The starting design is an 86-residue helical minibinder that lays its second and third helices against an HTH TetR-type domain-containing protein from Bacillota.

Target sequence: MARSKEFDTSLVLHKAMEVFGHYGYEGTSLQNLLDGLGIARQSLYDTYGTKRDLFIKAVKHYVNEKSDAVISYLERPGSVKQAIADIFHEIVAVLQDGERRKECFIMHSAIDQVPHDPEIAAFFERDMTRLVEAFYEALVRARNQGELSGNRDLLALARYLYHERYSLTQVAKLTTDPKVLDDIAAVTLSKLDN

Starting binder sequence: MTPPEYLEEILRNLERMSLEELEREAERVWQLAMREHNEYLRRVMENPSPESVARAAREFAEMRERIDAAIYALFAEIDRREAELQ

Predicted complex (target, then binder):
């Protein structure tokens, strides 16, 4: 492998989330990252900085990818109800996967541990705004296509869907029973029924 | 020992440390930035005035420069020692 300009930054940040998920933030050593990322120590520091710098970059990358995927589903033509169902089935599948769920837990830990960091707070606030707006716009299309009955408060429903998707991770921290997440997703999706 | 004194001592003793000691100190210095960032955030929260925030930011930037200097020196020495073992 050549020097820093020849490694895939996106892949490195993805691997960093896996390493942080495996060891936890506090438990992750420099050597753990060097081994897991497969890059030289100079390249790690030059490109990503310290442990905190790398962690924040990895979390932002993870969140942006997940939010972009949600928005992509919501923007596809066809049934909005099906798109929302696919979104909820995807997060449930992630949370039921023993390795992928660890990355969700790390992301939520970042939210909890950085309430005093204006940059991180602004990032998550923008992400919430993006997703709520995307849900809202999709719900407007659903109503226009006849999938939702009349006078619903679509912005309130969009906020609800955002909340329920976000909160599934918290429940997944408390239980490994797959029925619990499935039941919550089913009830959440029933709110789209007339 | 203060963080500036600690970092200066590392630089003074760089050539005297074993490879194992260099790696251990690299880990410690690499993690020091987290503690310094948290201290900066604490100061901003305690006194959010523009003047206080600017002073805290400047002092944090100065500490970060010292951390960077120590990290690059440690990494360069480790790389040199590892090349000699090859």
């Amino acid at each position: 492998m050549a020097r820093s300009k020849e490694f895939d930054t996106s892949l490195v940040l993805h691997k960093a989330m896996e390493v942080f998920g495996h060891y936890g933030y506090e438990g992750t050593s420099l050597q753990n990252l060097l081994d897991g990322l497969g890059i030289a120590r100079q390249s790690l520091y030059d490109t990503y900085g310290t442990k905190r710098d790398l962690f924040i970059k990895a979390v932002k990358h993870y969140v942006n990818e997940k939010s972009d995927a949600v928005i992509s589903y919501l923007e596809r033509p066809g049934s909005v109800k099906q798109a929302i169902a696919d979104i909820f089935h995807e997060i449930v599948a992630v949370l039921q996967d023993g390795e992928r769920r660890k990355e969700c837990f790390i992301m939520h830990s970042a939210i909890d541990q950085v309430p005093h960091d204006p940059e991180i707070a602004a990032f998550f606030e923008r992400d919430m705004t993006r997703l709520v707006e995307a849900f809202y716009e999709a719900l407007v299309r659903a109503r226009n296509q006849g999938e939702l009955s009349g006078n619903r408060d679509l912005l309130a429903l969009a906020r609800y869907l955002y909340h329920e998707r976000y909160s599934l991770t918290q429940v997944a921290k408390l239980t490994t029973d797959p029925k619990v997440l499935d039941d919550i997703a089913a009830v959440t999706l029933s709110k789209l029924d007339n | 020992m203060t963080p500036p004194e600690y970092l200066e001592e590392i630089l003074r003793n760089l050539e005297r440390m074993s490879l194992e000691e260099l790696e251990r100190e690299a880990e410690r210095v690499w993690q020091l930035a987290m503690r310094e960032h948290n201290e900066y955030l604490r100061r901003v929260m305690e006194n959010p005035s523009p003047e206080s925030v600017a002073r805290a930011a400047r002092e944090f930037a100065e500490m970060r420069e010292r951390i960077d200097a120590a990290i690059y020196a440690l990494f360069a020495e480790i790389d040199r020692r590892e090349a000699e073992l090859q």

Binder helix 2 runs from target Ser29 and Leu30, past Tyr25 and the stretch from Gly49 to Arg52, to His116 and Asp117. Binder helix 3 covers target Arg41, Gln42, Tyr45 and Asp46 and reaches Asp53. All structures and outcomes here are computed, and none has been tested by experiment. Each variant is built on and compared with the current lead, initially the starting design.

## Variant 1: Trp30Tyr

Binder Trp30 rests against target Leu30, Leu33, Tyr45, Thr50 and Lys51 and hydrogen-bonds to the backbone of Gly49. Introduced into this binder, Trp30Tyr is a large setback for predicted binding. The variant cannot be placed reliably on the target. The smaller ring may fill the site too poorly to anchor this particular design.

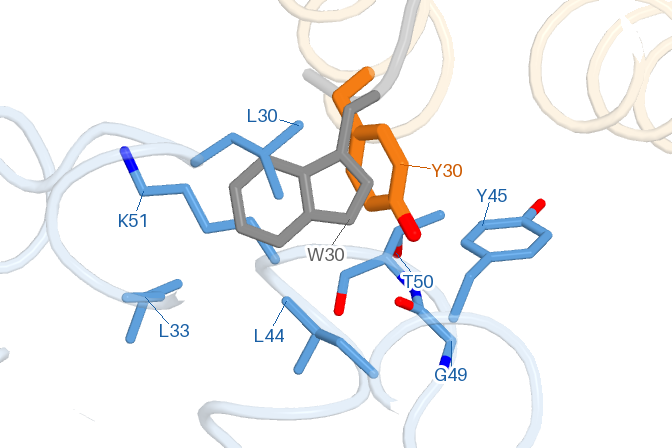
Trp30Tyr laid onto the earlier design's pose near target Leu30, Leu33, Tyr45 and Lys51, with the old side chain gray, the new one orange and target residues blue. Throughout, dashed lines are the polar contacts of just the one model drawn; a bond that most other predictions lack is treated as absent in the text.

## Variant 2: Glu27Ile + Met45Ala

Binder Glu27 lies against target Ser29 and Leu30 and hydrogen-bonds to the Leu30 backbone, while binder Met45 touches target His116. Together the changes render the modelled binder far less sticky toward the target. No dependable binding arrangement emerges. Isoleucine cannot make the side-chain hydrogen bond and alanine has little reach, but their effects cannot be separated here.

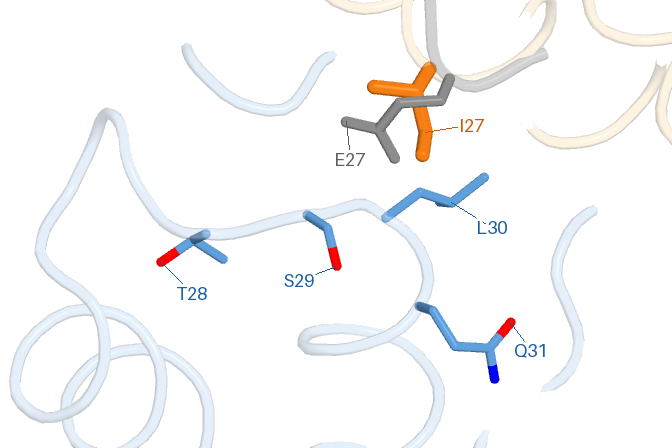
Glu27Ile beside target Ser29 and Leu30.

## Variant 3: Leu14Val

The binder is altered by Leu14Val, at a helix 1 position with no steady target contact. Its predicted grip stays about as it was. Valine is just as far removed from the interface, which probably explains the indifference, and the change is not kept.

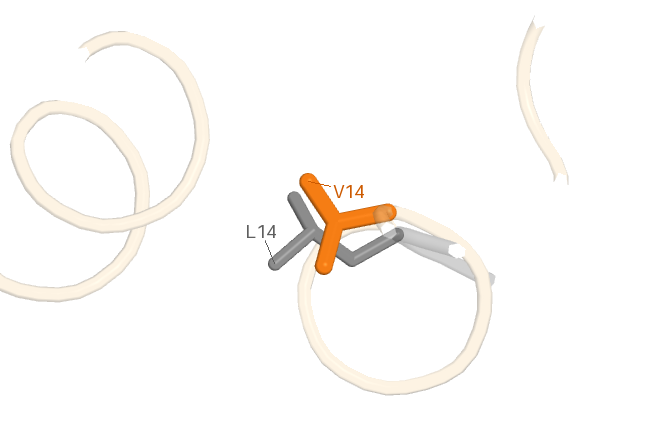
Leu14Val, with no target residue close enough to draw.

## Variant 4: Glu27Met

This change replaces only the binder glutamate that bonds to the backbone of target Leu30. With Glu27Met, the binder is expected to bind more loosely. Its position on the target becomes uncertain. Methionine has similar length but no carboxylate to accept a backbone NH, suggesting that reach alone is insufficient.

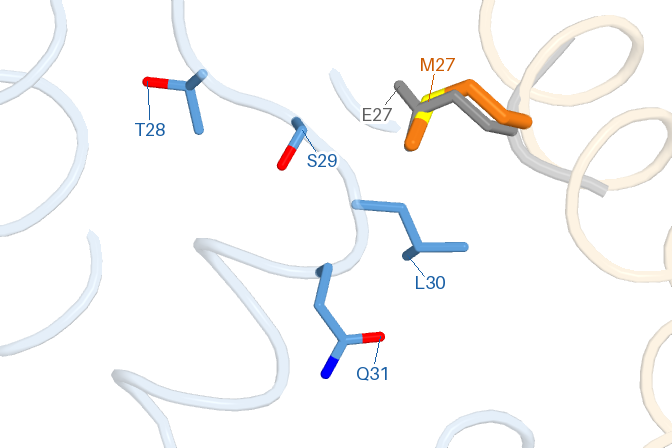
Glu27Met beside target Ser29 and Leu30.

## Variant 5: Phe75Ser

Binder Phe75, on helix 3, nestles among target Leu30, Arg41, Gln42 and Tyr45. Phe75Ser is a severe setback for computed binding. No convincing complex is found, probably because a small polar side chain leaves bare the surface that the ring covered.

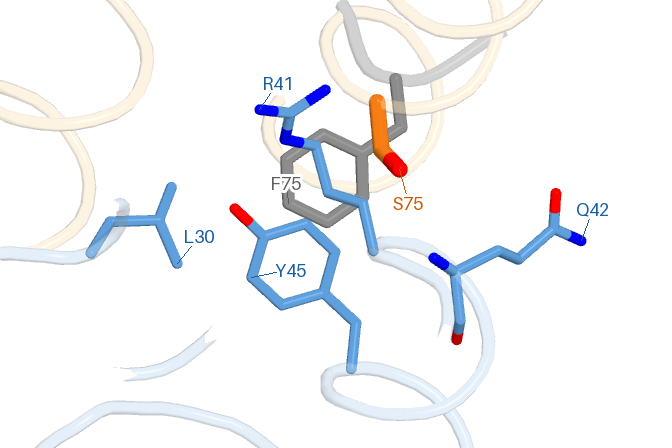
Phe75Ser among target Leu30, Arg41, Gln42 and Tyr45.

## Variant 6: Met34Glu

Binder Met34 leans on target Tyr25. Met34Glu renders the binder much stickier toward the target in the prediction. Glutamate keeps that contact and adds a hydrogen bond to the tyrosine. The new bond plausibly outweighs both the nearby negative charge of target Glu26 and the loss of binder Trp30's bond to target Gly49. This variant becomes the current lead.

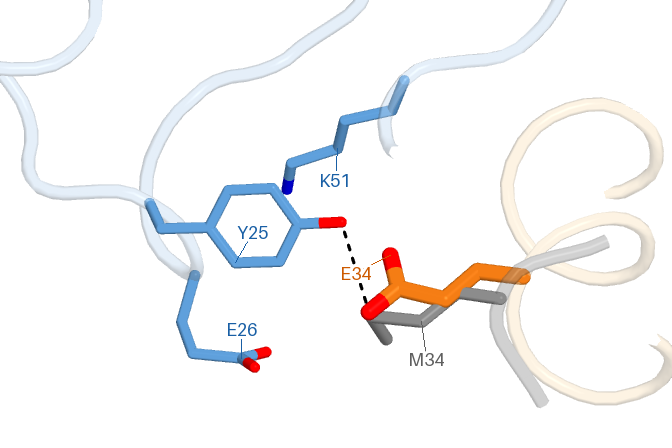
Met34Glu near target Tyr25, Glu26 and Lys51.

## Variant 7: His37Gln

The binder is altered by His37Gln, where the histidine sits against target Arg52. Its predicted grip is thereby tightened. Glutamine hydrogen-bonds to target Thr50 and Asp53, and binder Leu41 now meets Arg52, although binder Arg64 loses its salt bridge to Asp53. A flexible amide that both donates and accepts hydrogen bonds seems well suited to this polar patch. The current lead now carries Met34Glu + His37Gln.

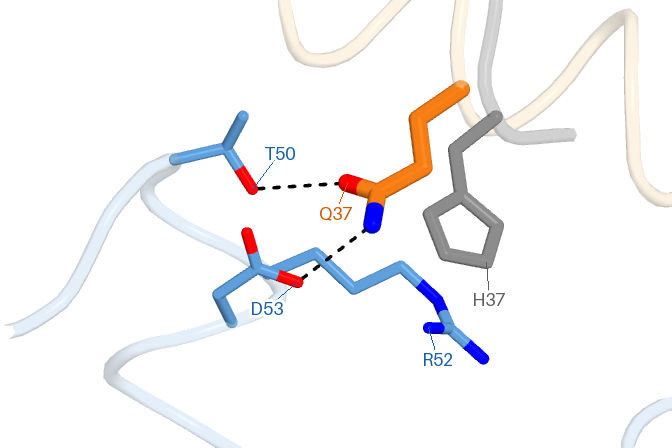
His37Gln near target Thr50, Arg52 and Asp53.

## Variant 8: Tyr72Leu

Binder Tyr72 spans target Gln42, Tyr45 and Asp46 and hydrogen-bonds to Asp46. With Tyr72Leu, the modelled binder holds the target more loosely. Leucine retains only the Tyr45 contact, and binder Gln37 loses its bond to target Asp53. The position appears to benefit from both the ring's reach and its hydroxyl.

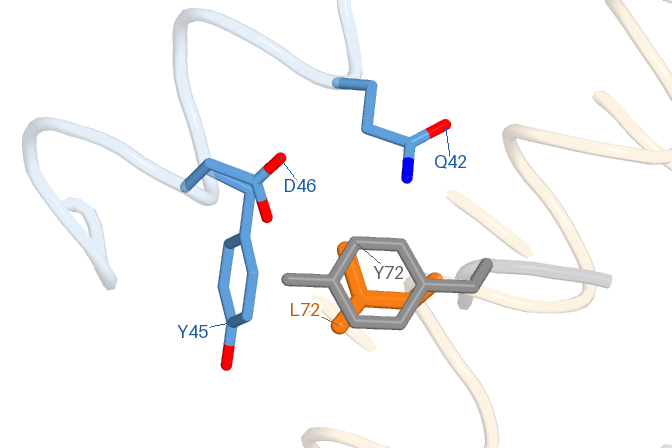
Tyr72Leu against target Gln42, Tyr45 and Asp46.

## Variant 9: Ile67Val

Binder Ile67 only grazes target Tyr45. Introduced into the current lead, Ile67Val is essentially neutral for predicted binding. Valine grazes the same ring, so the missing methyl group probably contributed little. The lead retains isoleucine.

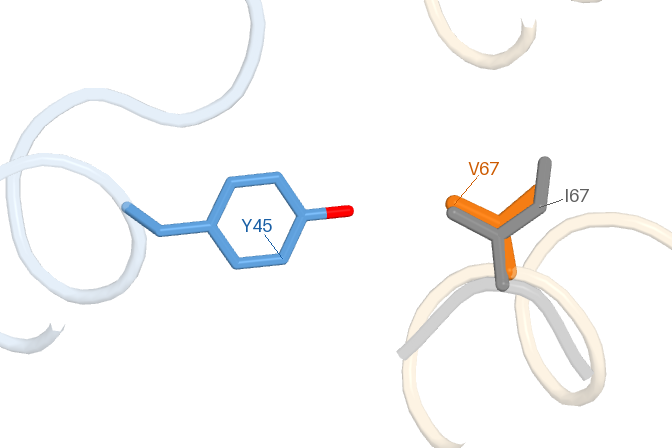
Ile67Val near target Tyr45.

## Variant 10: Phe75Leu

In the current lead, binder Phe75 contacts target Leu30, Arg41 and Gln42. Phe75Leu leaves the binder far less sticky in the computed complex. Leucine still meets Arg41 and Gln42 but no longer reaches Leu30, and binder Gln37 loses its bond to target Thr50. Some contacts of the starting design return without compensating. Hydrophobicity alone seems insufficient, with the ring's size and flat shape also mattering.

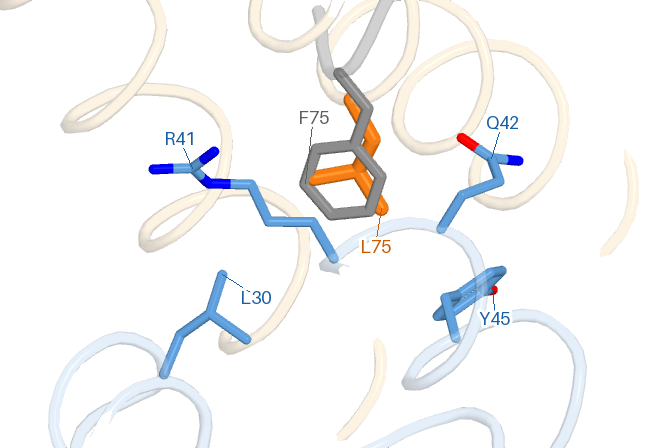
Phe75Leu among target Leu30, Arg41, Gln42 and Tyr45.

## Variant 11: Glu27Asp

The binder is altered by Glu27Asp, shortening the acid that touches target Ser29 and bonds to the Leu30 backbone. Its expected grip is loosened. Aspartate preserves the hydrogen bond but loses Ser29, as does binder Trp30. Alongside the methionine result, this suggests a need for both the carboxylate and glutamate's length.

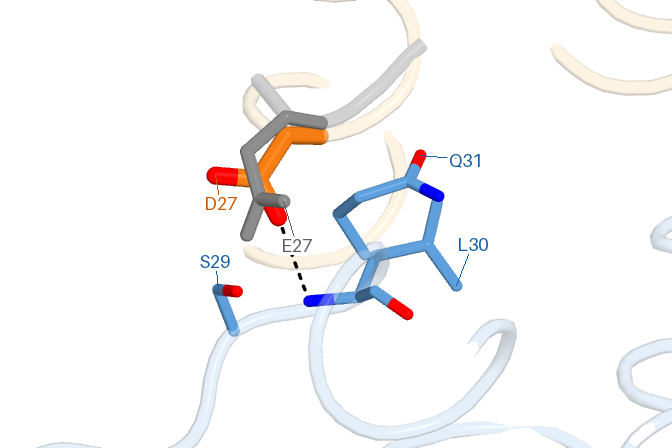
Glu27Asp beside target Ser29, Leu30 and Gln31.

## Variant 12: Phe75Leu + Ile78Ala

Binder Phe75 sits against target Leu30, Arg41 and Gln42, while binder Ile78 just brushes Arg41. With both changes, the binder is predicted to bind much more loosely. Leu75 touches target Arg41 and Tyr45, and Ala78 settles against Arg41, but binder Gln37 loses its bonds to target Thr50 and Asp53. Phe75Leu is very costly by itself, and the alanine does not rescue it.

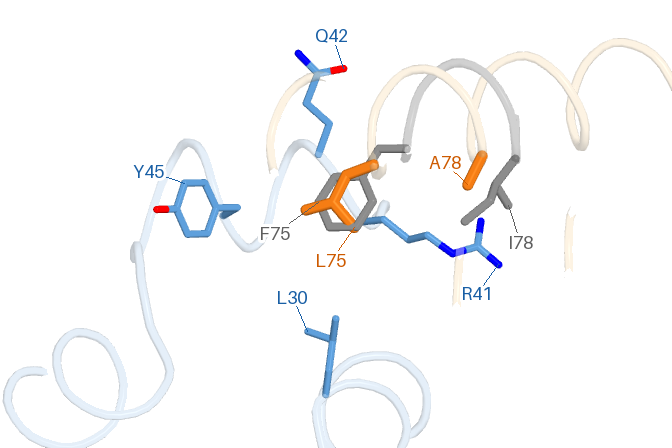
Phe75Leu + Ile78Ala near target Leu30, Arg41, Gln42 and Tyr45.

## Variant 13: Met45Leu

Binder Met45 meets target His116 at the far end of helix 2. Met45Leu is a roughly neutral change for modelled binding. Leucine makes the same contact, suggesting that either nonpolar side chain serves at this edge. The lead is unchanged.

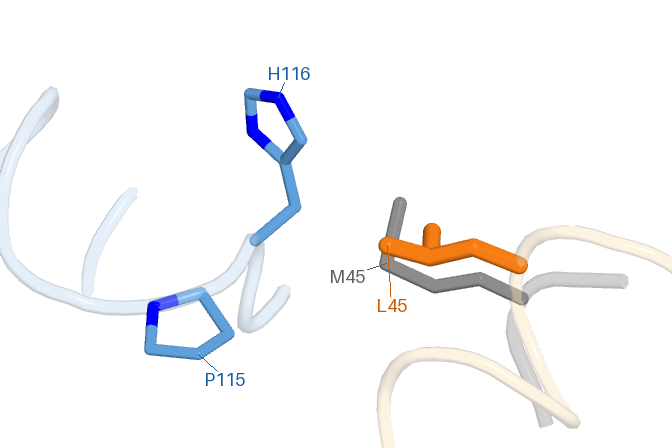
Met45Leu beside target Pro115 and His116.

## Variant 14: Ala33Ser + Phe75Val

Binder Ala33 lightly touches target Tyr45 and Thr50, and binder Phe75 fills the space by target Leu30, Arg41 and Gln42. The pair of changes makes the binder much less sticky by prediction. The variant has no trustworthy docked position. Losing the ring is a likely cause, given the earlier replacements at 75, but the serine's share is unknown.

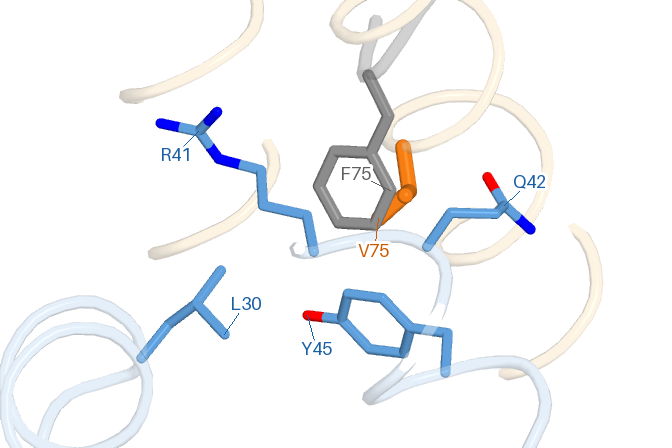
Phe75Val among target Leu30, Arg41, Gln42 and Tyr45.

## Variant 15: Gln37Lys + Asn38Arg

Binder Gln37 hydrogen-bonds to target Thr50 and Asp53, while binder Asn38 skims target Arg52. When both are changed, the computed grip loosens. Lys37 forms a salt bridge with Asp53 but gives up the Thr50 bond, and Arg38 brings positive charge close to Arg52. Binder Glu34 also loses its packing against target Tyr25. Repulsion and lost contacts may outweigh the salt bridge, though neither change is tested alone.

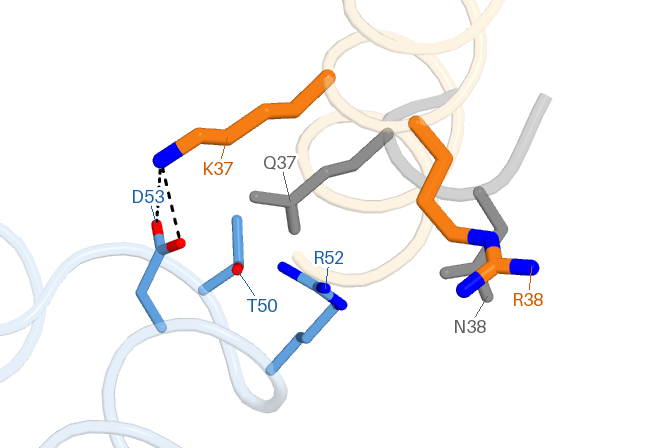
Gln37Lys + Asn38Arg near target Thr50, Arg52 and Asp53.

## Variant 16: Glu27Ser + Phe75Leu

Binder Glu27 and Phe75 both contact target Leu30, one from helix 2 and the other from helix 3. With Glu27Ser + Phe75Leu, the binder is expected to bind far more loosely. No reliable placement is found. Phe75Leu alone still gave a defined complex, so serine may weaken the remaining hold around Leu30.

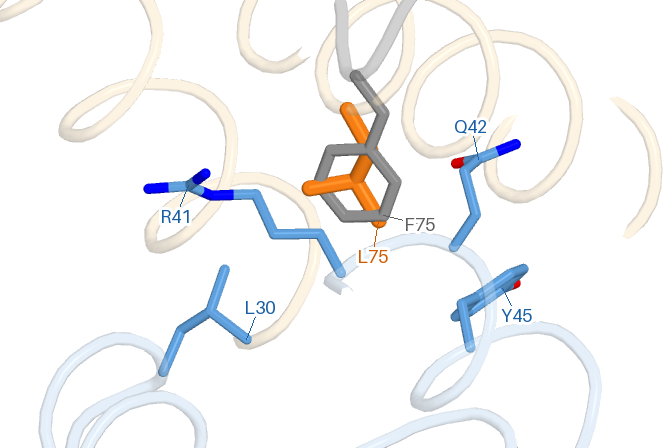
Phe75Leu among target Leu30, Arg41, Gln42 and Tyr45.

## Variant 17: Glu82Lys

Binder Glu82 forms a salt bridge with target Arg41. Introduced into the current lead, Glu82Lys makes little difference to predicted binding. Lysine replaces that bridge with like charges side by side, so the contacts do not explain the result. Binder Asp79, which also pairs with Arg41, may suffice. The change is not carried forward.

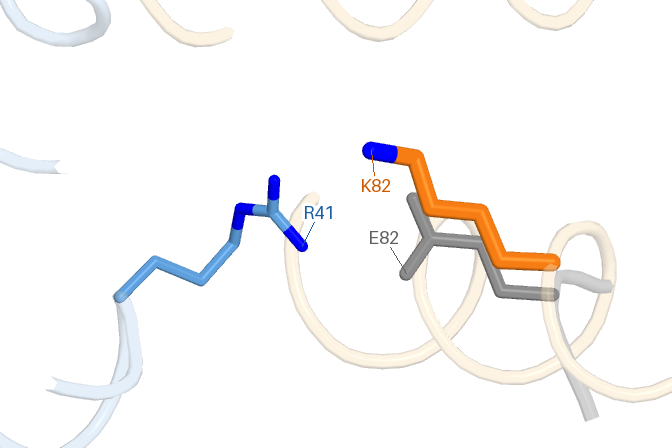
Glu82Lys beside target Arg41.

## Variant 18: Trp30Tyr + Met45Arg

In the current lead, binder Trp30 contacts target Ser29, Leu30, Leu33, Tyr45 and Lys51, and binder Met45 touches target His116. Together these changes render the modelled binder stickier toward the target. Tyr30 occupies much the same site, trading Ser29 for Thr50 and hydrogen-bonding to the Lys51 backbone. Arg45 keeps the His116 contact and bonds to its backbone, while binder Glu34 gains a salt bridge with target Lys51.

Trp30Tyr alone fared very badly in the starting design, so its effect appears to depend on context. Glu34, Gln37 or Arg45 may supply support that was missing then. Neither new change can be credited separately, and both are kept.

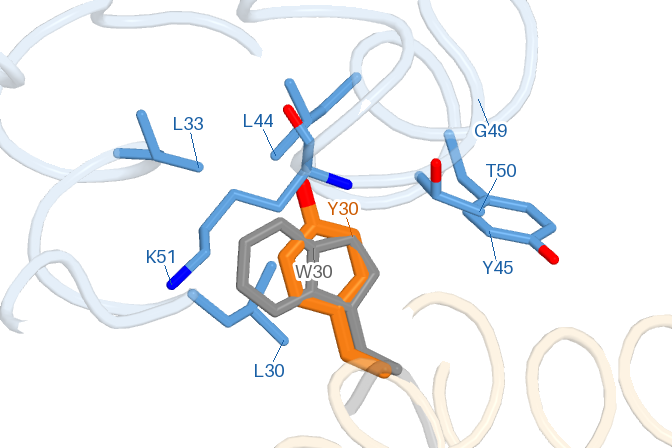
Trp30Tyr near target Leu30, Leu33, Tyr45, Thr50 and Lys51.

## The resulting design

The best design overall carries Trp30Tyr + Met34Glu + His37Gln + Met45Arg. Its interface is modelled with confidence, and its predicted binding is far better than that of the starting design.

Final binder sequence: MTPPEYLEEILRNLERMSLEELEREAERVYQLAEREQNEYLRRVRENPSPESVARAAREFAEMRERIDAAIYALFAEIDRREAELQ

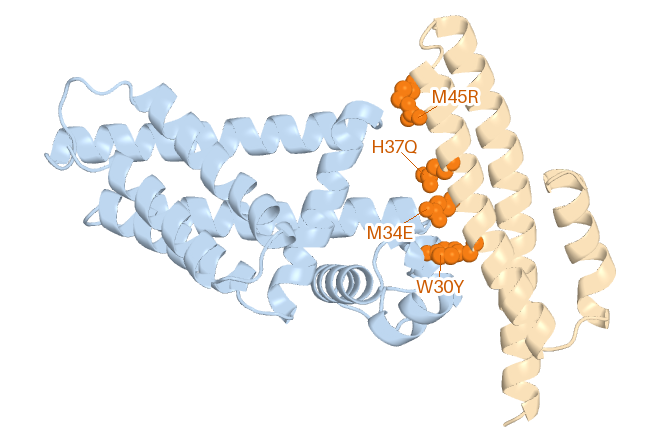
The whole final complex, with the target pale blue, the binder pale orange and the side chains that differ from the start as orange spheres.

## What this target wants

The predictions favor aromatic side chains over the surface around target Leu30 and Tyr45. Binder position 75 does best with phenylalanine, and position 72 with a tyrosine that reaches target Asp46. Position 30 holds a large ring, with tyrosine succeeding only in the company of the other retained changes.

Around this core, the predictions favor polar groups of suitable length: binder Glu27 for the backbone of target Leu30, Glu34 for target Tyr25 and Lys51, and Gln37 for target Thr50 and Asp53. Binder position 45 accepts methionine or leucine against target His116, and arginine adds a backbone bond in the best design. Binder Arg64, Asp68 and Ile71 also meet target Tyr45, and binder Asp79 pairs with target Arg41, but their importance is untested. The changes tried at binder positions 14, 67 and 82 matter little.

The predictions argue against smaller, nonaromatic residues at binder positions 72 and 75, against shortening Glu27 or removing its carboxylate, and against placing positive charges at both 37 and 38, beside target Arg52.